The target is an Hpt domain-containing protein from Fundidesulfovibrio.

Target sequence: MGMTDAREDLAEAIREHFISALGLGESAARSLVGTSRVALRRSMTALGEAMNQGDRASTAFWAHNVKGNLLNTGLMELAGLALAIERAAEDASARLPMDTLDRLARELSRFLA

Starting nanobody, numbered sequentially along the chain: QVQLQESGGGLVQPGGSLRLSCAASGSTSGILVMGWYRQDPGKGRELVALIFNNGIIHYAGSVKGRFTISRDNAKNTVYLEMSSLKPEDTAVYYCNALVVINGKSHRHFWGQGTQVTVSS

All structures and binding outcomes described here were predicted by computation, not measured.

The first mutant, N54Y+H58Y+L98R+S105W, was predicted to destabilize the complex. In the binder's CDR2, Tyr54 gave up a hydrogen bond to target Asn69 and reached toward His64, Asn65 and Gly68, while Tyr58 moved from target Leu24 to Ala28 and Leu32. In CDR3, Arg98 bonded to the target's Ala21 backbone, and Trp105 settled around His17, Leu71, Asn72 and Met76. These gains apparently did not repay the losses, which included binder Leu50's contact with target Leu22 and binder Asn53's bond to Asn72. The starting design remained the running best.

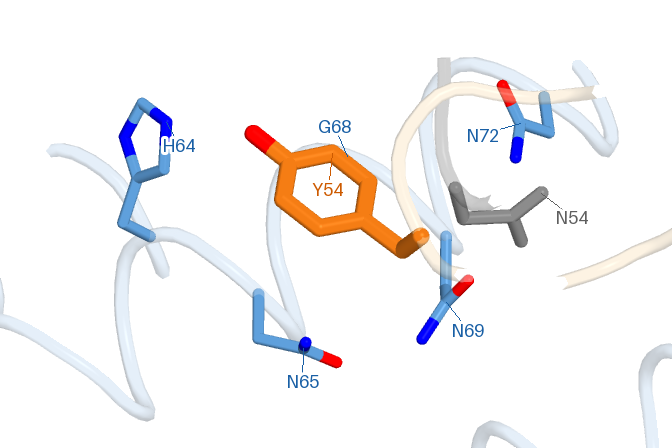
N54Y near target His64, Asn65 and Asn69, with the old side chain in gray, the new one in orange and target residues in blue. Each close-up shows one of several predicted models, with close polar atoms joined by dashes; a bond that most other predictions lack is treated as absent in the text.

With L32Y+L50N+K104R+S105N, predicted binding was sharply reduced. The mutant could not be placed reliably on the target, so its contacts are unknown. Binder Leu32 in CDR1 had rested against target Leu71, and Leu50 against target Leu22, whereas positions 104 and 105 had only grazed Met76. Disturbing the leucine pairings with bulkier or more polar groups is a plausible cause.

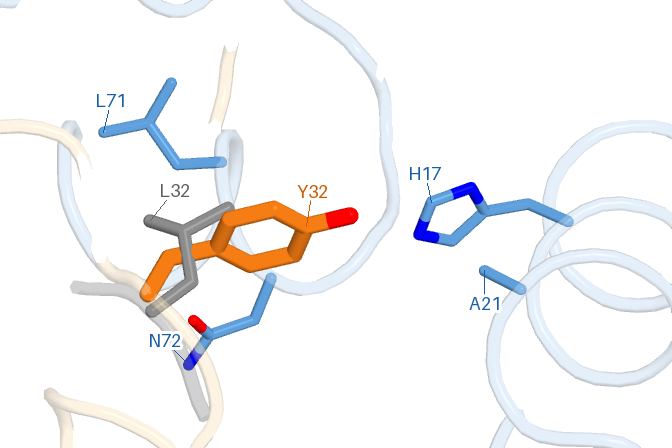
L32Y beside target His17, Ala21, Leu71 and Asn72.

The single swap V33I was predicted to stabilize the complex. In CDR1, Val33 had hardly reached target Leu22, and isoleucine, one carbon larger, made proper hydrophobic contact with it. Binder His106 also gained a hydrogen bond to the target's Leu71 backbone. Filling a small gap probably explains the benefit, and this mutant became the running best.

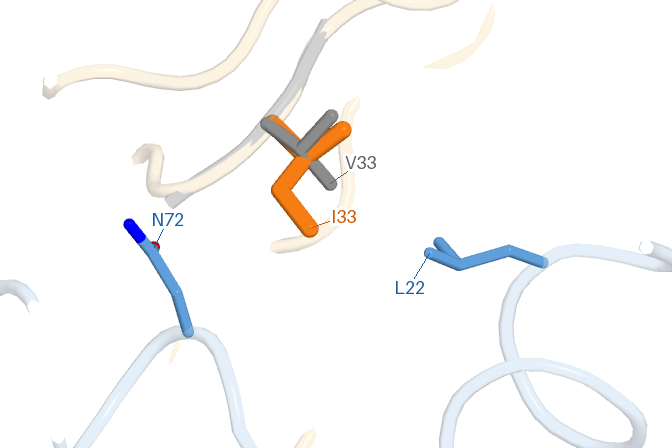
V33I with target Leu22 and Asn72.

L32I+L50V+F52W+G103D was expected to be a much weaker binder, and it had no dependable binding pose. Binder Phe52 had sat among target Phe18, Leu22, Leu32 and Asn72, where tryptophan may be too large. The binder's Leu32 and Leu50 also changed shape, and Asp103 introduced a charge near target Met76, so no one swap can be blamed.

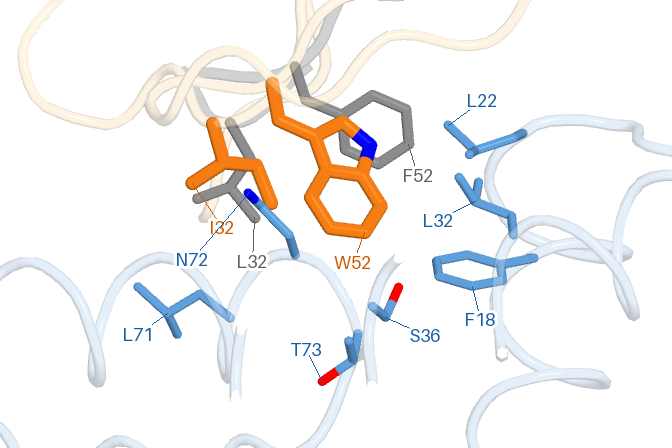
F52W and L32I among target residues including Phe18, Leu22, Leu32 and Leu71.

The modelled interface improved with G103F+H106V, both in CDR3. Gly103 had only brushed target Met76, but phenylalanine spread across Lys67, Leu71, Ala79, Gly80 and Leu83. Small residues such as alanine and glycine can leave room for a ring to lie against a helix. Val106 kept contact with target His17 while giving up Met76 and the bond to Leu71, and binder Phe52 slipped off Leu22. The newly covered hydrophobic patch is the likeliest source of the gain, though the swaps were not tested separately. Both were carried into the running best.

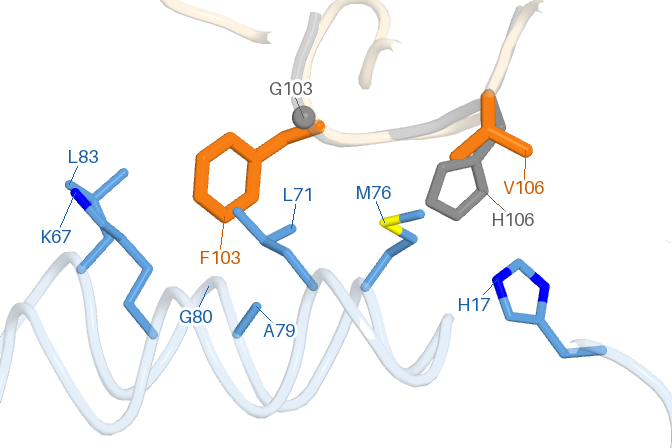
G103F and H106V with target His17, Leu71, Met76, Ala79, Gly80 and Leu83.

L32S+N53P+N54Y+H58V was predicted to be very harmful. Binder Ser32 exchanged hydrophobic contact with target Leu71 for a hydrogen bond to Asn72, while Pro53, which has no hydrogen to donate, lost its own bond to that residue. Tyr54 again left target Asn69 for the area around His64, and Val58 touched target Leu32 but not Leu24. Losing the polar anchors of CDR2 along with nonpolar contact probably accounts for the decline.

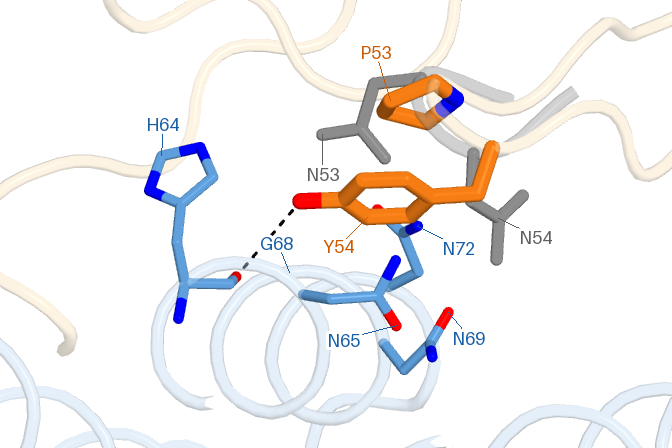
N54Y and N53P near target His64, Asn65, Gly68, Asn69 and Asn72.

Predicted binding was essentially unchanged by N53S+V100L. Binder Ser53 bonded to target Asn72 as asparagine had, and Leu100 covered the same Leu71 and Met76 as valine. Binder Phe52 regained its contact with target Leu22. Each new side chain seems to have done its predecessor's job, and the pair was not adopted.

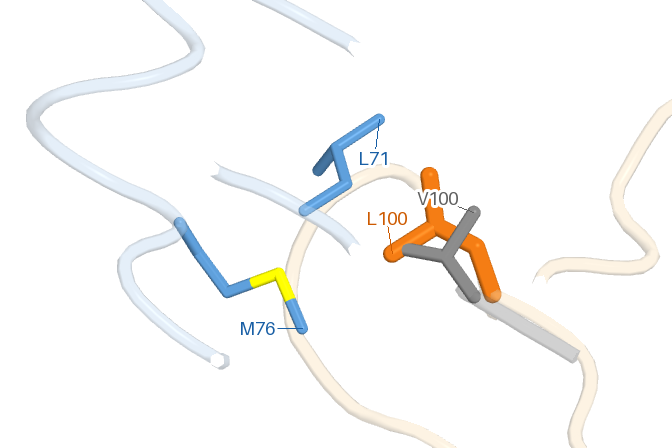
V100L with target Leu71 and Met76.

For N53G+N54S, the modelled interface deteriorated badly. Binder Gly53 had no side chain to offer target Asn72, and Ser54 only skimmed Asn69 and Asn72. With no other positions altered, this was the clearest sign that the hydrogen bonds from this part of CDR2 mattered, although glycine may also have loosened the loop.

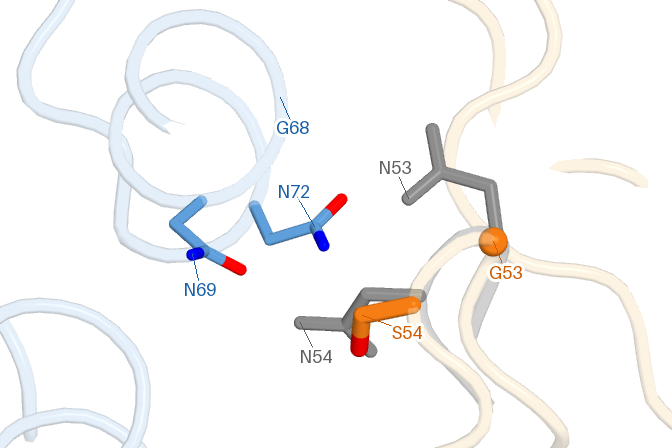
N54S and N53G near target Gly68, Asn69 and Asn72.

S105G was predicted to be harmless but brought no gain, so the running best stood. Serine and glycine at this CDR3 position both made only glancing contact with target Met76, suggesting that the hydroxyl had contributed little.

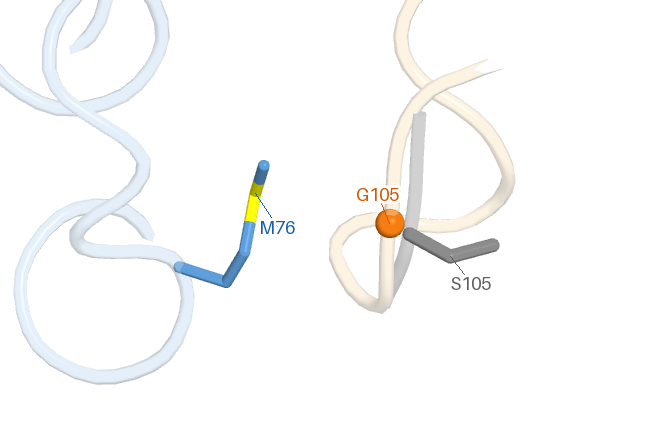
S105G near target Met76.

Next door, K104M was expected to give a weaker binder. Methionine, like lysine, stayed at the fringe of target Met76, but binder Val100 lost its contact with that residue. The contacts at position 104 do not explain the result, and a subtle shift of CDR3 is one possibility.

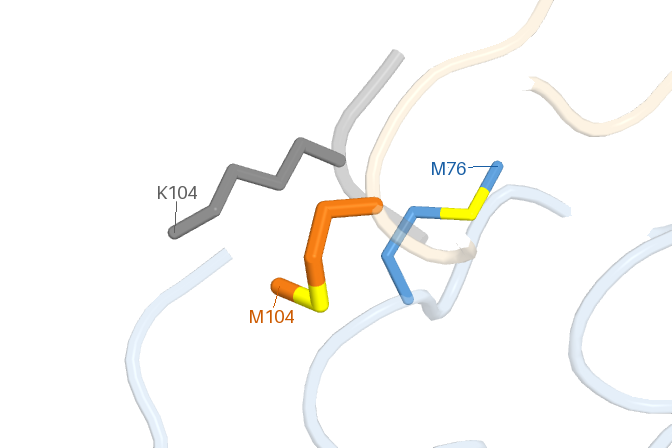
K104M near target Met76.

N53S+N54D+V100L+H108N was predicted to stabilize the complex. All the new side chains kept the old partners on the target: Ser53 bonded to Asn72, Asp54 to Asn69 and Asn108 to the Ala21 backbone, while Leu100 lay against Leu71 and Met76. Binder Leu98 gained contact with target Ala21, and His58 lost Leu24. Since N53S+V100L alone had been neutral, the gain probably involved N54D, H108N or their interplay with that pair. Aspartate may accept a hydrogen bond more strongly, and the smaller Asn108 may let CDR3 sit closer. This mutant became the running best.

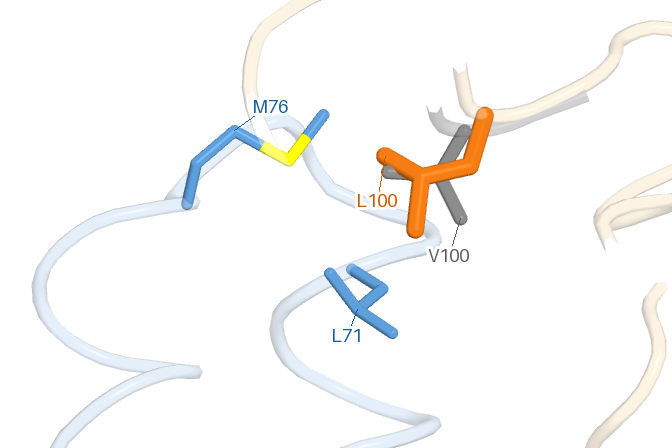
V100L beside target Leu71 and Met76.

Predicted binding was greatly reduced by F52A+D54L+L98T+F103Y. Binder Ala52 was too short to reach the target's Phe18, Leu22 and Leu32, and Leu54, unable to bond to Asn69, moved toward His64, Asn65 and Gly68. Tyr103 left the patch around target Ala79, perhaps because its hydroxyl suited that nonpolar surface poorly. Thr98 switched from target Ala21 to Leu22, and binder Ile56 picked up Ala39, but Leu50 and Ser53 lost their partners. With so much disrupted, the cost of each swap is unclear.

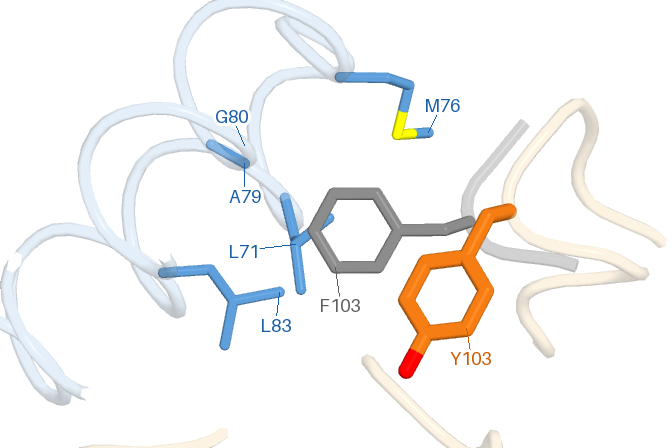
F103Y with target Leu71, Met76, Ala79, Gly80 and Leu83.

L50E+F103P was predicted to destabilize the complex severely, and no trustworthy pose emerged. Glutamate put a charge where binder Leu50 had met target Leu22. Proline removed the ring that had covered target Leu71, Ala79, Gly80 and Leu83, and it would also constrain the CDR3 backbone. Either swap could have been responsible.

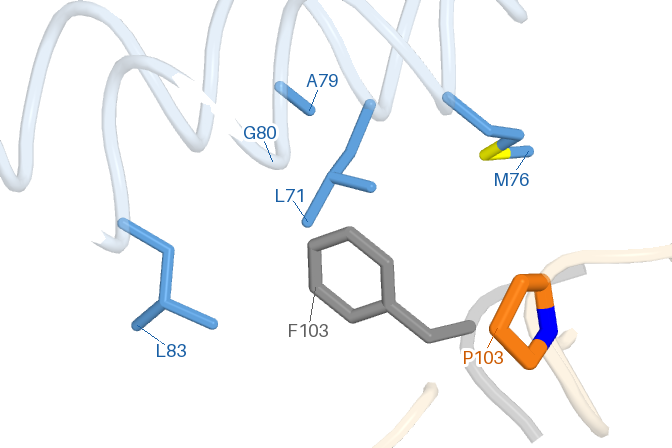
F103P, laid onto the earlier design's pose, with target Leu71, Met76, Ala79, Gly80 and Leu83.

I33T+F52Y+D54S+I56V was also expected to be a far weaker binder. Binder Thr33 abandoned target Leu22 to bond with Asn72, and Tyr52 bonded to Ser36 while losing Phe18, Leu22 and Leu32. Ser54 held on to target Asn69 and added a backbone bond to Asn65, and Val56 slid from Thr35 to Ala39. Binder Leu50 and His58 shifted as well, and Ser53 and Val106 lost their contacts. The new hydrogen bonds were apparently poor compensation for uncovering the hydrophobic surface around target Leu22.

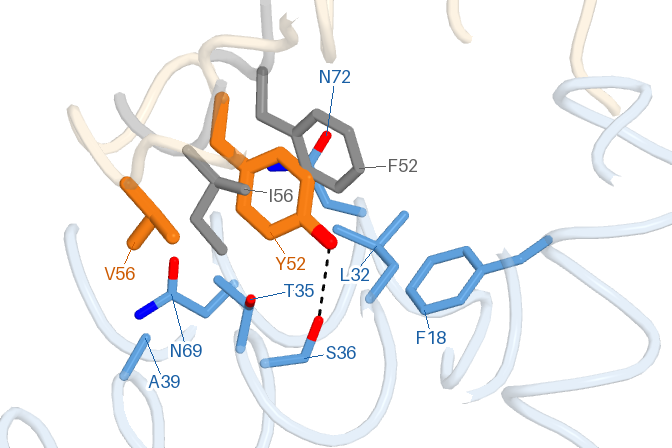
F52Y and I56V with target Phe18, Leu32, Thr35, Ser36, Ala39 and Asn72.

With F103W, predicted binding was about the same. The binder's tryptophan covered target Leu71, Ala79, Gly80 and Leu83 as phenylalanine had, and it also reached Lys67. The patch seemed to accept a larger ring without rewarding it, so Phe103 stayed.

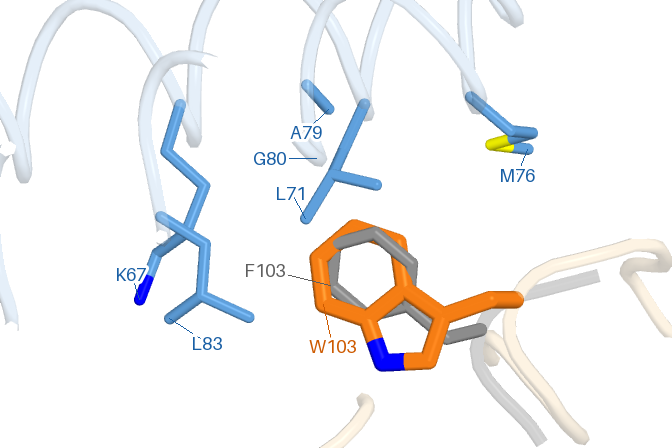
F103W with target Lys67, Leu71, Ala79, Gly80 and Leu83.

D54N+L100V+F103G+N108H, which restored the starting residues at these positions, was predicted to be very harmful. Binder Asn54 and His108 still bonded to target Asn69 and Ala21, but Gly103 made no lasting contact and Val100 kept Leu71 without Met76. Binder Leu98 and Val106 lost target Ala21 and His17, and His58 traded Leu32 for Leu24. The thinning of CDR3's hydrophobic contacts likely drove the decline, though Phe103's share was not isolated.

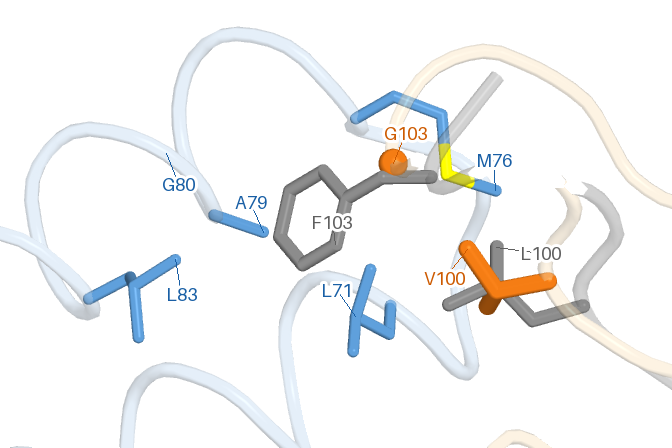
F103G and L100V with target Leu71, Met76, Ala79, Gly80 and Leu83.

The best design overall carried V33I+N53S+N54D+V100L+G103F+H106V+H108N. It had a confidently modelled interface and was expected to be a much stronger binder than the starting nanobody.

Final sequence: QVQLQESGGGLVQPGGSLRLSCAASGSTSGILIMGWYRQDPGKGRELVALIFSDGIIHYAGSVKGRFTISRDNAKNTVYLEMSSLKPEDTAVYYCNALVLINFKSVRNFWGQGTQVTVSS

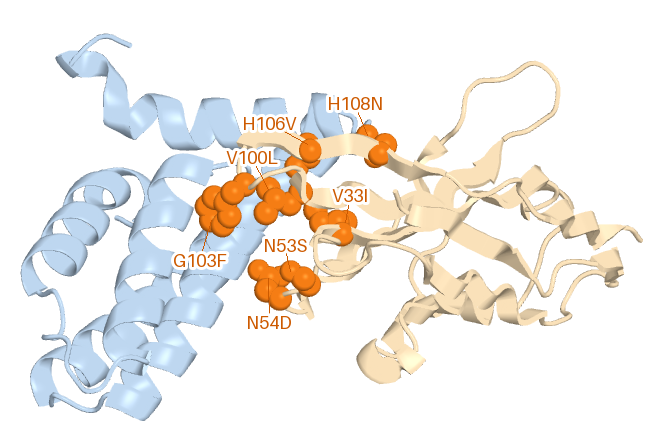
The whole final complex, with the target in pale blue, the binder in pale orange and side chains that differ from the start as orange spheres.

For this target, the predictions favor close nonpolar cover of two mostly helical patches. The one formed by target Phe18, Leu22 and Leu32 is served by binder Ile33, Leu50 and Phe52. The other, formed by target Leu71, Met76, Ala79, Gly80 and Leu83, is served by binder Leu32, leucine or valine at 100, and phenylalanine or tryptophan at 103.

Around these patches, the predictions favor compact polar side chains: serine or asparagine at binder position 53 for target Asn72, aspartate or asparagine at 54 for Asn69, and asparagine or histidine at 108 for the Ala21 backbone. The binder's framework, never varied here, contributes Tyr37 against the target's Leu22 backbone and Leu47 against its loop residue Leu24.

The predictions argue against polar or charged groups on the hydrophobic patches, bulky residues at binder position 54, glycine or proline at 53 or 103, and methionine at 104. Every mutant that altered binder Leu32, Leu50 or Phe52 fared much worse. Except for K104M, these warnings come from combined swaps, so they are firmer as a pattern than for any single residue.